# Mutating a minibinder against a plant ADP-ribosyl cyclase

The target is ADP-ribosyl cyclase/cyclic ADP-ribose hydrolase from Mesangiospermae.

Target sequence, possibly a single domain: MPPPPSSSHKYHVFLSFRGEDTRKTFTDHLYSNLVQAGVNTFRDDEELRKGTEIRSELIQAIEDSMISIVIFSKNYASSSWCLDELLKILECREQHGQLVIPIFYDVNPSEVRRQAGTFDKALSKHKKRFGKEKVARWKAAVKEAANLSGRDLQNVEDGYSNFLKLDFLTFLYW

Starting binder sequence: MSEEEKEFRIEVPGAVLKIVLLPNGKAALYLGSDDQKKYSGDKPFVYELNDREVELLKRFFESISR

A model of the two together, with the target as the first chain:
């Protein structure tokens, strides 16, 4: 695989989200703030998502992004579109070192990490239409993405007190 | 003193996203939200990036500097 050209990222950020859950209450605000900060951001228009296949334009946008923000929400795993996006996002992280940031919007991170509750039900419903192999890939992708945050907390534990002092002061004024 | 030179900070209702370059050449991401705070206790989600991720993040900071 040839490396991408050194000038190659069209977007700084790609947003992966379930519009039904998050668009009006969170994702539109995040998008606007990113754009106002000069961050080139791709936000997919869900009204253009027809059929069952991820569009090549969307795949290209994921490949051309430096950072992917994955917004997990109640109905994220009910959308095969979101799950296919997630597969591609993680592929880009593995192949190109793209940064992936998970956000848990009004969902229990443990539920997402373990594919329990609503995530289990949604993934199980997909088996008939998409087959066991595809669902297993989706399930593994959800687990991998959701564990980025949990694993990272443990990996920073020893340096956390020094880091926490600096971050604690900044974060608390929030 | 008044400005965190190596921090990118975005604030929206219910969440704060910070991206910080650390002095040791590594970087960290902070995500603060009501849901994440609830499930993470009082600690934000924090993780270290590998060398490839750090290089991409440096290019990100360079591309938004104006």
């Amino acid at each position: 695989m040839p490396p991408p050209p050194s000038s190659s990222h069209k977007y700084h950020v790609f947003l992966s989200f379930r519009g039904e859950d998050t668009r009006k209450t969170f994702t539109d605000h995040l998008y606007s703030n990113l754009v106002q900060a000069g961050v080139n951001t791709f936000r997919d228009d869900e009204e253009l998502r027809k059929g069952t296949e991820i569009r090549s334009e969307l795949i290209q946008a994921i490949e051309d992004s430096m950072i992917s923000i994955v917004i997990f929400s109640k109905n994220y795993a009910s959308s095969s579109w979101c799950l296919d996006e997630l597969l591609k996002i993680l592929e880009c992280r593995e192949q190109h070192g793209q940064l992936v940031i998970p956000i848990f919007y009004d969902v229990n991170p443990s539920e997402v990490r373990r594919q329990a509750g609503t995530f289990d039900k949604a993934l199980s419903k997909h088996k008939k239409r998409f087959g066991k192999e595809k669902v297993a890939r989706w399930k593994a992708a959800v687990k991998e993405a959701a564990n980025l945050s949990g694993r990272d907390l443990q990996n920073v534990e020893d340096g956390y007190s020094n880091f926490l002092k600096l971050d604690f002061l900044t974060f608390l004024y929030w | 003193m008044s400005e965190e030179e190596k921090e990118f900070r975005i604030e929206v209702p219910g969440a704060v996203l910070k991206i910080v370059l650390l002095p040791n050449g590594k970087a960290a991401l902070y995500l603060g939200s009501d849901d994440q705070k609830k499930y993470s206790g009082d600690k934000p989600f924090v993780y270290e990036l590998n060398d490839r991720e750090v290089e991409l993040l440096k290019r990100f900071f360079e591309s938004i500097s104006r």

All structures and binding effects here are computed, and it would take experiments to confirm them.

Step 1. The binder receives threonine in place of Ser33, in its third strand, and glutamate in place of Asp35, in its first helix. The variant underperforms the starting design in silico, so the start remains the baseline, the best design so far. Both mutations add a little bulk while keeping similar chemistry. Neither design can be placed reliably on the target, so contacts cannot explain the difference.

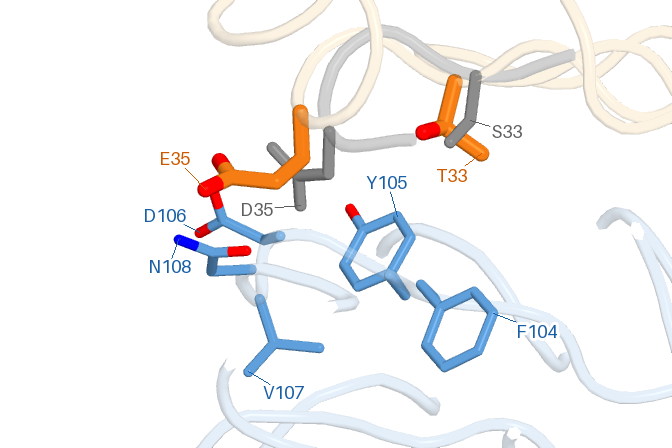
Threonine in place of Ser33 and glutamate in place of Asp35, with old side chains gray, new ones orange and target residues Phe104 to Asn108 blue. The close-ups each come from a single predicted structure, whose polar contacts are dashed; only those that persist from model to model count as bonds in the text.

Step 2. Glycine in place of Tyr47, in the binder's fourth strand, is predicted to be harmful. The binding geometry is uncertain both before and after. In general, tyrosine suits a strand and offers a broad surface for packing, whereas glycine loosens the backbone, so the cost could lie in either folding or binding.

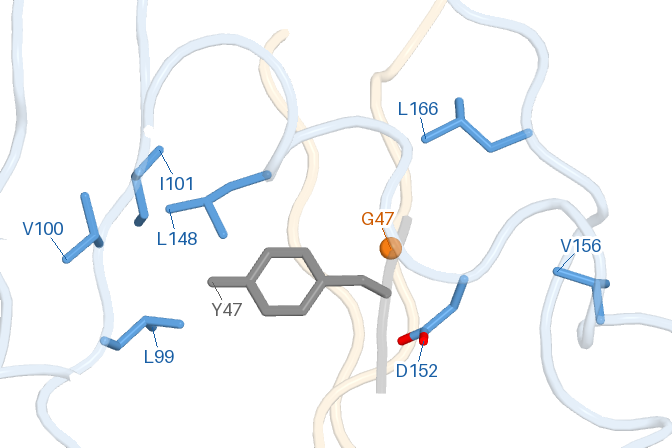
Glycine in place of Tyr47, shown with target Leu99, Ile101 and Leu148.

Step 3. With threonine in place of Glu7, in the first strand, and proline in place of Tyr47, the binder underperforms in silico. There is again no dependable model of the complex. Proline lacks the backbone NH used in strand pairing, and like glycine it may unsettle the sheet, although the mutation at position 7 could also contribute.

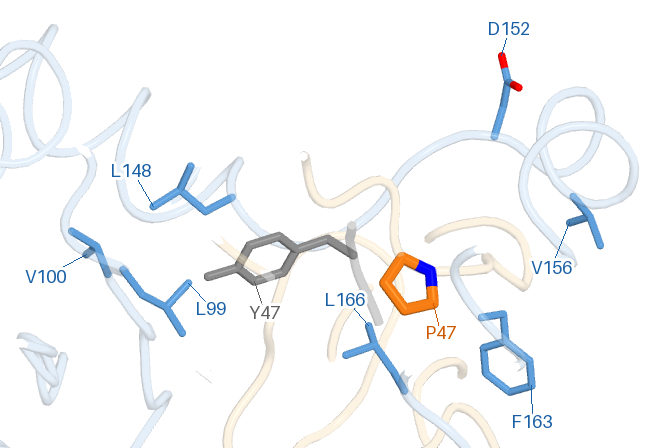
Proline in place of Tyr47, shown with target Leu99, Leu148 and Phe163.

Step 4. Isoleucine in place of Glu11 and leucine in place of Glu48 are together predicted to be harmful. They exchange acidic side chains for hydrophobic ones on the binder's first and fourth strands. The added nonpolar surface does not settle the binder into a defined position, and the cause of the decline remains open.

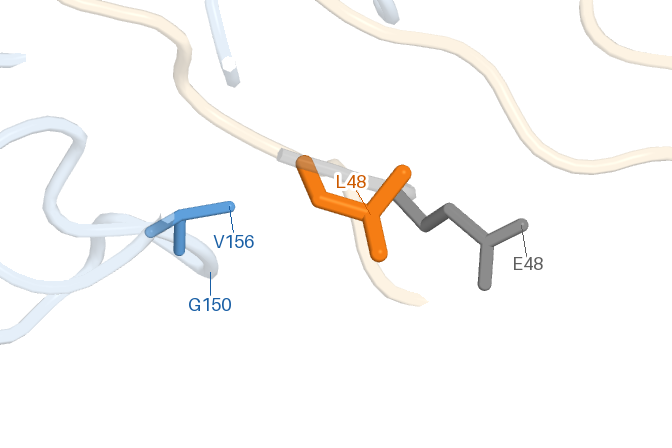
Leucine in place of Glu48, shown with target Gly150 and Val156.

Step 5. A binder with tyrosine in place of Leu22, in the second strand, and alanine in place of Asp35 outperforms the baseline in silico by a wide margin. A well-defined complex now appears. Tyr22 lies against target Tyr160, Phe163 and Leu164 and hydrogen-bonds to target Asp167, while Ala35 rests on target Phe104. Tyrosine plausibly suits a hydrophobic patch with a polar edge, and alanine avoids setting a charge against an aromatic ring. Their contributions cannot be separated, and both enter the baseline.

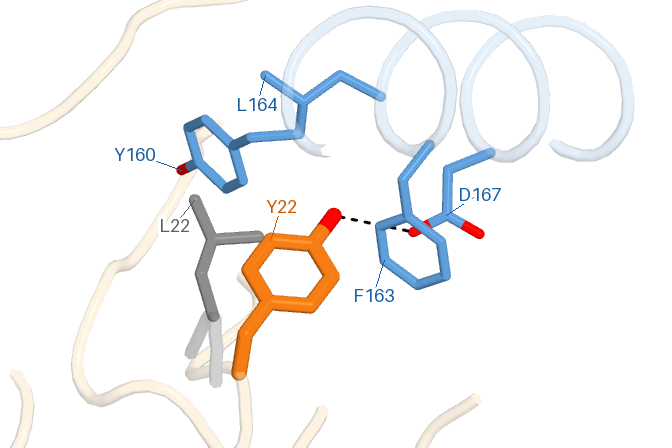
Tyrosine in place of Leu22, shown with target Tyr160, Phe163, Leu164 and Asp167.

Step 6. Leucine in place of Ile19, in the second strand, is predicted to be helpful and is carried forward. Isoleucine only grazes target Ile67, while leucine brushes target Leu99 as well. Elsewhere, binder Leu56 gains contact with target Gln98, and binder Lys18 and Tyr30 lose target Phe171 and Phe168, respectively. With such light direct contacts, the benefit may come from a small adjustment in the surrounding packing.

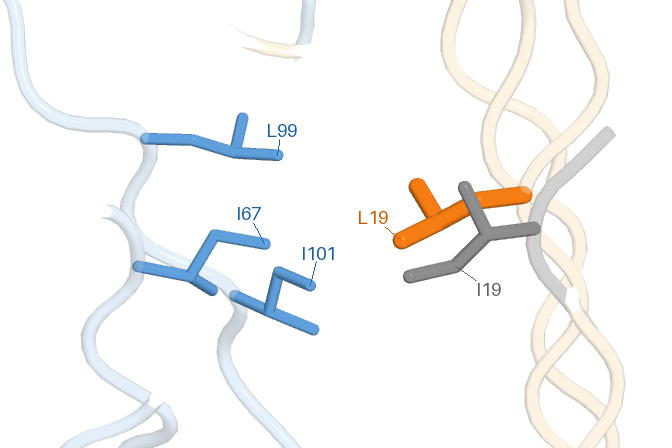
Leucine in place of Ile19, shown with target Ile67, Leu99 and Ile101.

Step 7. Putting tyrosine in place of Glu11 and methionine in place of Asp34 is predicted to be very harmful. Binder position 11 trades a glancing contact with target Asn33 for packing against target Trp174, while position 34, in the first helix, loses its light touch on that tryptophan. The binder shifts, and despite some new contacts, its Val16 leaves target Trp174 and its Tyr22 leaves target Phe163. The new aromatic contact may come at the expense of established ones.

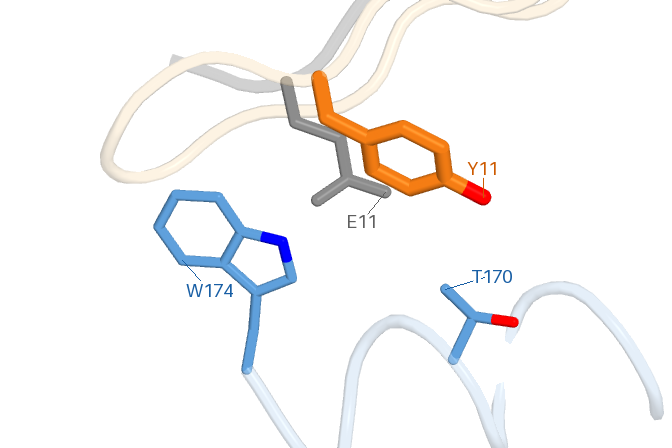
Tyrosine in place of Glu11, shown with target Thr170 and Trp174.

Step 8. The variant with asparagine in place of Val12 and phenylalanine in place of Glu53 underperforms severely in silico. In the baseline, Val12 of the first strand nestles among target Phe26, His29, Leu30 and Asn33, and Glu53 of the second helix forms a salt bridge with target Arg93. The variant has no reliable placement. A polar amide in a largely hydrophobic site, the loss of the charge pair, or both could be responsible.

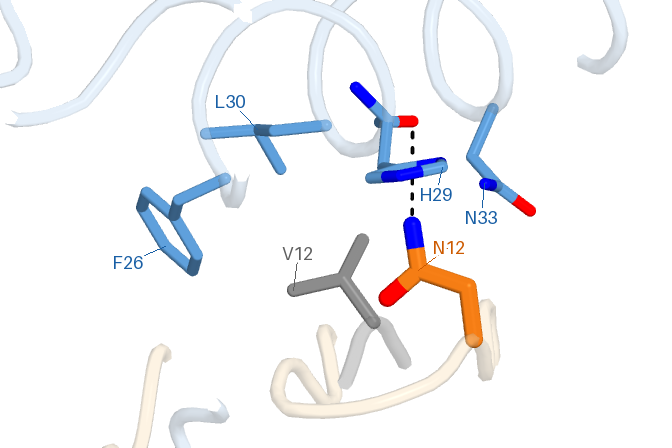
Asparagine in place of Val12, shown with target Phe26, His29, Leu30 and Asn33.

Step 9. Phenylalanine in place of Ala15, in the second strand, is predicted to be harmful. Alanine sits against target Phe26, whereas the larger ring reaches target Leu30, Leu34, Ile69 and Ile103. That looks like a good hydrophobic match, but the binder moves, and its Phe8 loses target Leu34, Ala37 and Val39. Making room for the ring appears to cost more than it gains.

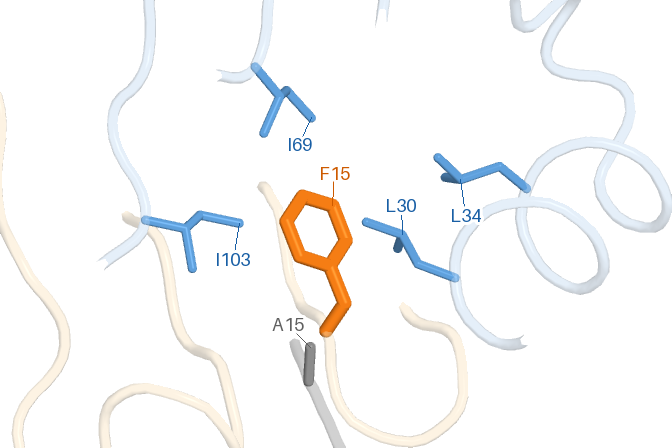
Phenylalanine in place of Ala15, with the old binder overlaid on the new pose beside target Leu30, Leu34, Ile69 and Ile103.

Step 10. Glutamate in place of Tyr22, combined with valine in place of Ala35, greatly underperforms in silico. Glu22 still touches target Phe163, but it brings a negative charge close to target Asp167, where repulsion is likely. Position 35 switches from target Phe104 to Tyr105, and binder Lys37 loses target Trp174. The charge clash is a plausible cause, though the bulkier valine may share the blame.

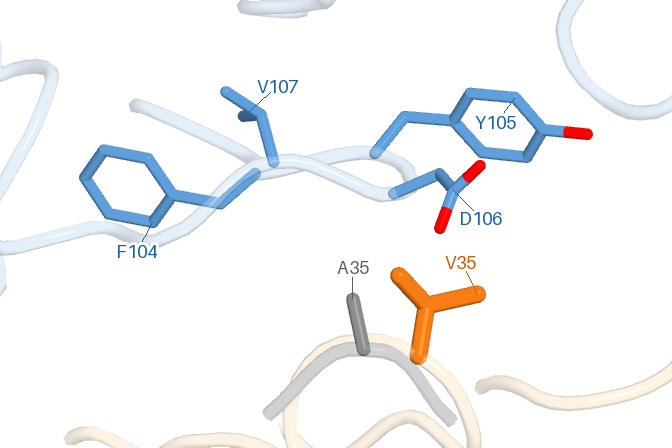
Valine in place of Ala35, with the old binder overlaid on the new pose beside target Phe104 to Val107.

Step 11. Isoleucine in place of Leu31 and glutamate in place of Arg52 are predicted to be harmless, with no clear gain, so the baseline stays as it is. Position 31, in the third strand, moves from target Ile103 to Ile101 and Pro102, keeping hydrophobic partners. Position 52, in the second helix, loosens its contact with target Gly97, and a few contacts form elsewhere. In this pairing, even a charge reversal seems tolerated.

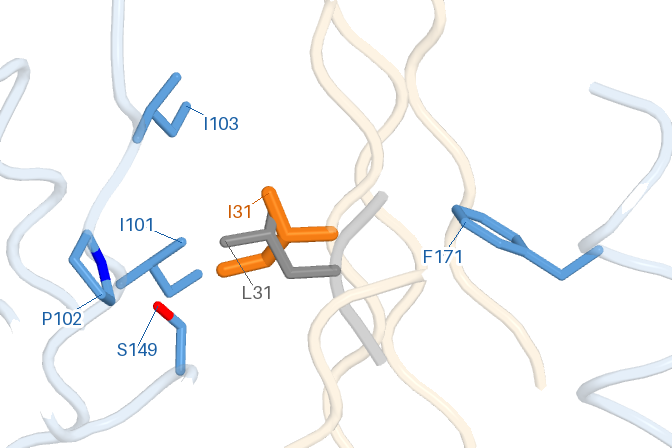
Isoleucine in place of Leu31, shown with target Ile101, Pro102 and Ile103.

Step 12. Glutamate in place of Phe60, in the second helix, is predicted to be highly harmful. The phenylalanine ring fits against target His12, Val39, Met66 and Ile67, and with glutamate the binder no longer docks convincingly. Because this mutation comes alone, it points to Phe60 as an anchor. A carboxylate would probably have to shed water here with little compensation from its mostly nonpolar neighbours.

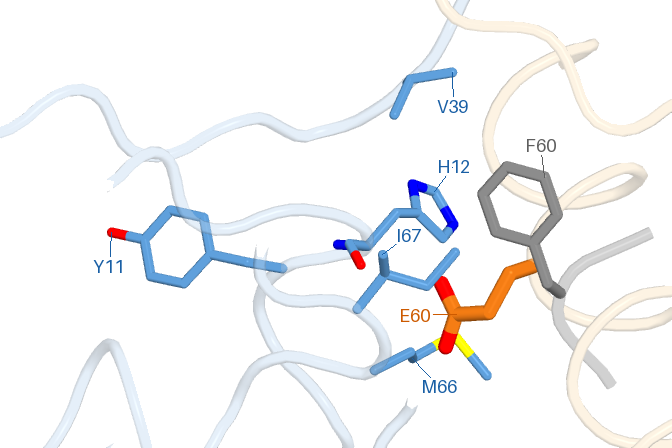
Glutamate in place of Phe60, overlaid on the baseline pose with target His12, Val39, Met66 and Ile67.

Step 13. With lysine in place of Leu19 and histidine in place of Leu31, the design underperforms badly in silico. Leu19 lightly touches target Ile67 and Leu99, and Leu31 rests on target Ile103, but the variant's position on the target is unresolved. Charged or polar groups probably suit these hydrophobic target strands poorly, though neither mutation is tested alone.

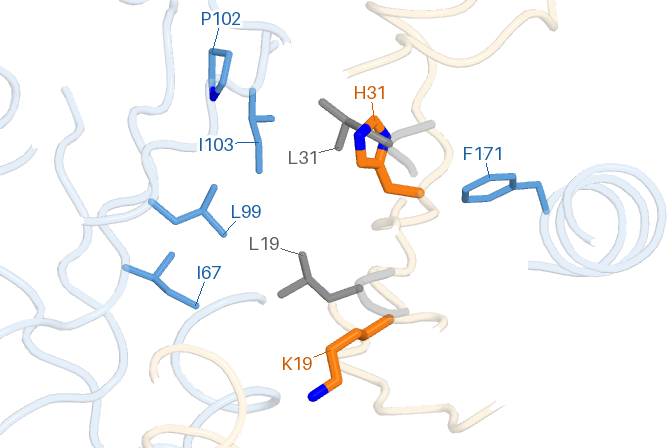
Lysine in place of Leu19 and histidine in place of Leu31, overlaid on the baseline pose with target Ile67, Leu99 and Ile103.

Step 14. Arginine in place of Leu31, together with glutamate in place of Arg66, is predicted to be very harmful. No trustworthy arrangement of the complex remains. Binder Arg66, at the end of the chain, has no lasting target contact, so suspicion falls mainly on the loss of leucine beside target Ile103. That reading fits steps 11 and 13, where the isoleucine variant holds up and the histidine variant does not.

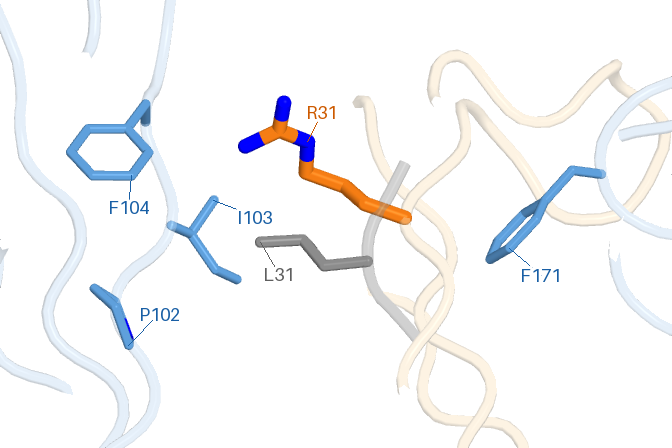
Arginine in place of Leu31, overlaid on the baseline pose with target Pro102, Ile103, Phe104 and Phe171.

Step 15. A design carrying arginine in place of Gly14 and glutamine in place of Glu48 underperforms in silico by a large margin. Glu48 forms a salt bridge with target Arg151, whereas neutral glutamine finds no stable partner. Arg14, in a loop, skims target Tyr173 and Trp174, where glycine makes no steady contact. The binder shifts, pulling its Phe8 and Ile10 off target Leu34. Both the lost charge pair and reduced loop flexibility may matter.

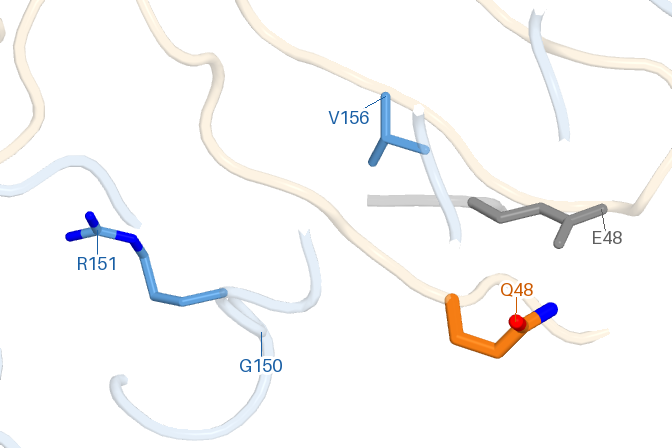
Glutamine in place of Glu48, shown with target Gly150, Arg151 and Val156.

Step 16. Lysine in place of Leu49 and glutamate in place of Arg52 are predicted to be strongly harmful. In the baseline, loop residue Leu49 meets target Leu99 and Arg52 meets target Gly97, while the variant cannot be positioned with confidence. Since Glu52 is tolerated in step 11, the likelier cause is lysine's charge at a leucine-to-leucine contact.

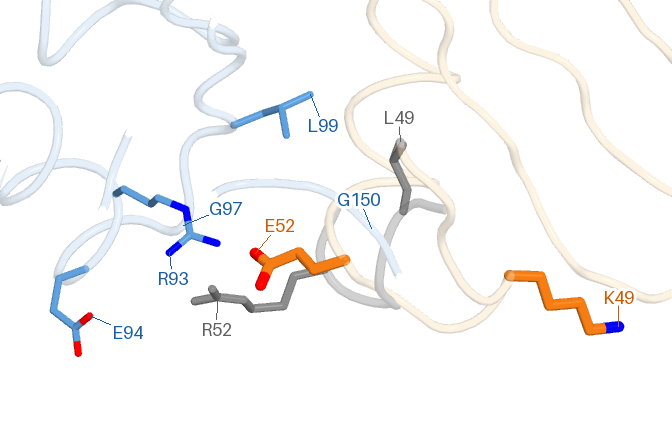
Lysine in place of Leu49 and glutamate in place of Arg52, shown with target Arg93, Glu94, Gly97 and Leu99.

Step 17. Tyrosine in place of Val12 sharply underperforms in silico. The ring keeps valine's contacts with target Phe26 and His29 but loses target Leu30 and Asn33. As the binder moves, its Ala15, Val16 and Leu17 part from target Phe26, Trp174 and Ile101, respectively. Taken with the asparagine variant, this suggests a site that needs a side chain both compact and nonpolar.

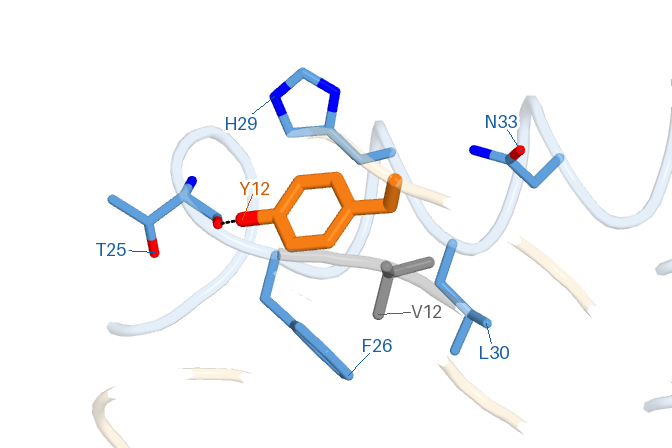
Tyrosine in place of Val12, shown with target Phe26, His29, Leu30 and Asn33.

Step 18. The pairing of alanine in place of Asp42 with threonine in place of Ile64 is predicted to be very harmful. Loop residue Asp42 has no persistent target contact, and Ile64 of the second helix leans on target His12. The variant lacks a dependable binding geometry, which these sparse contacts hardly explain. An effect on the binder's own fold is possible.

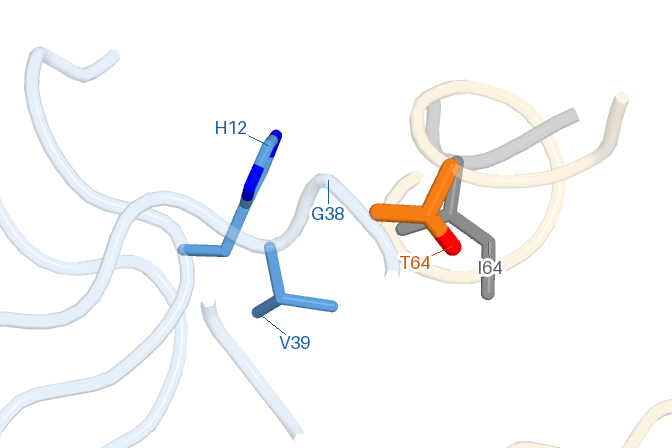
Threonine in place of Ile64, shown with target His12, Gly38 and Val39.

Step 19. With isoleucine in place of Gln36 and glutamate in place of Ser63, the binder outperforms the baseline in silico, and both mutations are kept. Gln36 has no regular partner on the target, but Ile36 joins Ala35 against target Phe104. In the second helix, Glu63 hydrogen-bonds to target His12 as serine does and also lies against it, while binder Ile64 loses that contact. Added packing at either site could account for the gain.

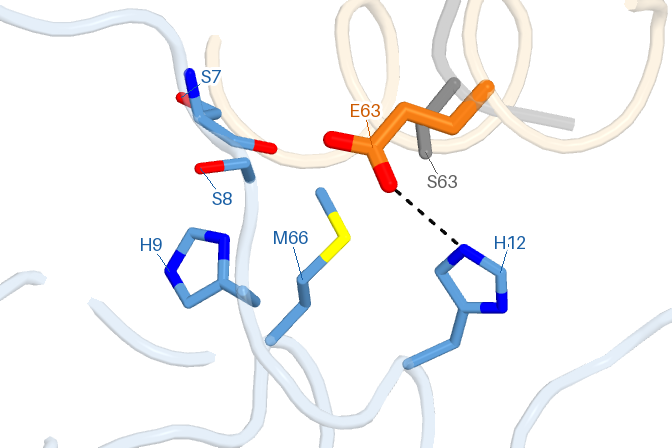
Glutamate in place of Ser63, shown with target Ser7, His9, His12 and Met66.

The best design overall is that of step 19, which far outperforms the start in silico. It carries tyrosine in place of Leu22, alanine in place of Asp35, leucine in place of Ile19, isoleucine in place of Gln36 and glutamate in place of Ser63.

Final binder sequence: MSEEEKEFRIEVPGAVLKLVLYPNGKAALYLGSDAIKKYSGDKPFVYELNDREVELLKRFFEEISR

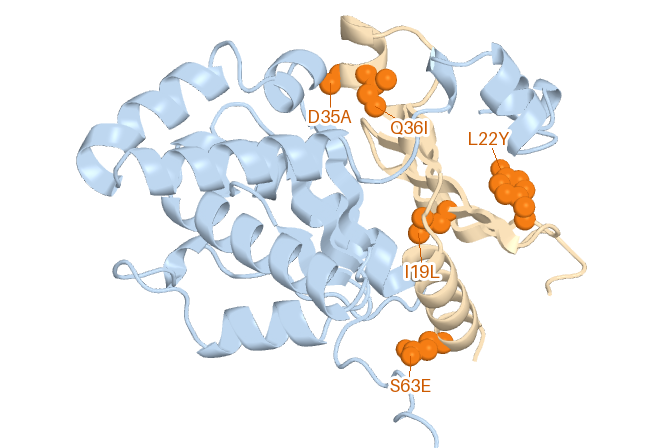
The whole final complex, with the target pale blue, the binder pale orange and side chains that differ from the start as orange spheres.

Against this target, the predictions favor a broad hydrophobic face with side chains of well-matched size. Single mutations give the clearest evidence. They favor binder Phe60 against target His12, Val39, Met66 and Ile67, and compact nonpolar residues at binder positions 12 and 15 beside target Phe26. They also support keeping binder Tyr47, which in the final model touches target Leu148 and hydrogen-bonds to target Arg113. Leucine is preferred to isoleucine at position 19, where it ends up against target Ile101.

Paired mutations suggest, less firmly, aliphatic residues at binder positions 31 and 49 along the target strand from Leu99 to Ile103, tyrosine at 22 near target Leu164, and alanine and isoleucine at 35 and 36 over target Phe104. Among polar residues, the predictions favor binder Glu53 opposite target Arg93 and binder Glu63 at target His12. Binder Glu48 also seems worth keeping, although the final model sets it against target Phe163 without its earlier salt bridge.

The predictions argue against charged or polar groups at the hydrophobic contacts, an acidic residue beside target Asp167, and glycine or proline at binder position 47. They also disfavor large rings at binder positions 12 and 15, which make contacts of their own but displace the rest of the modelled interface.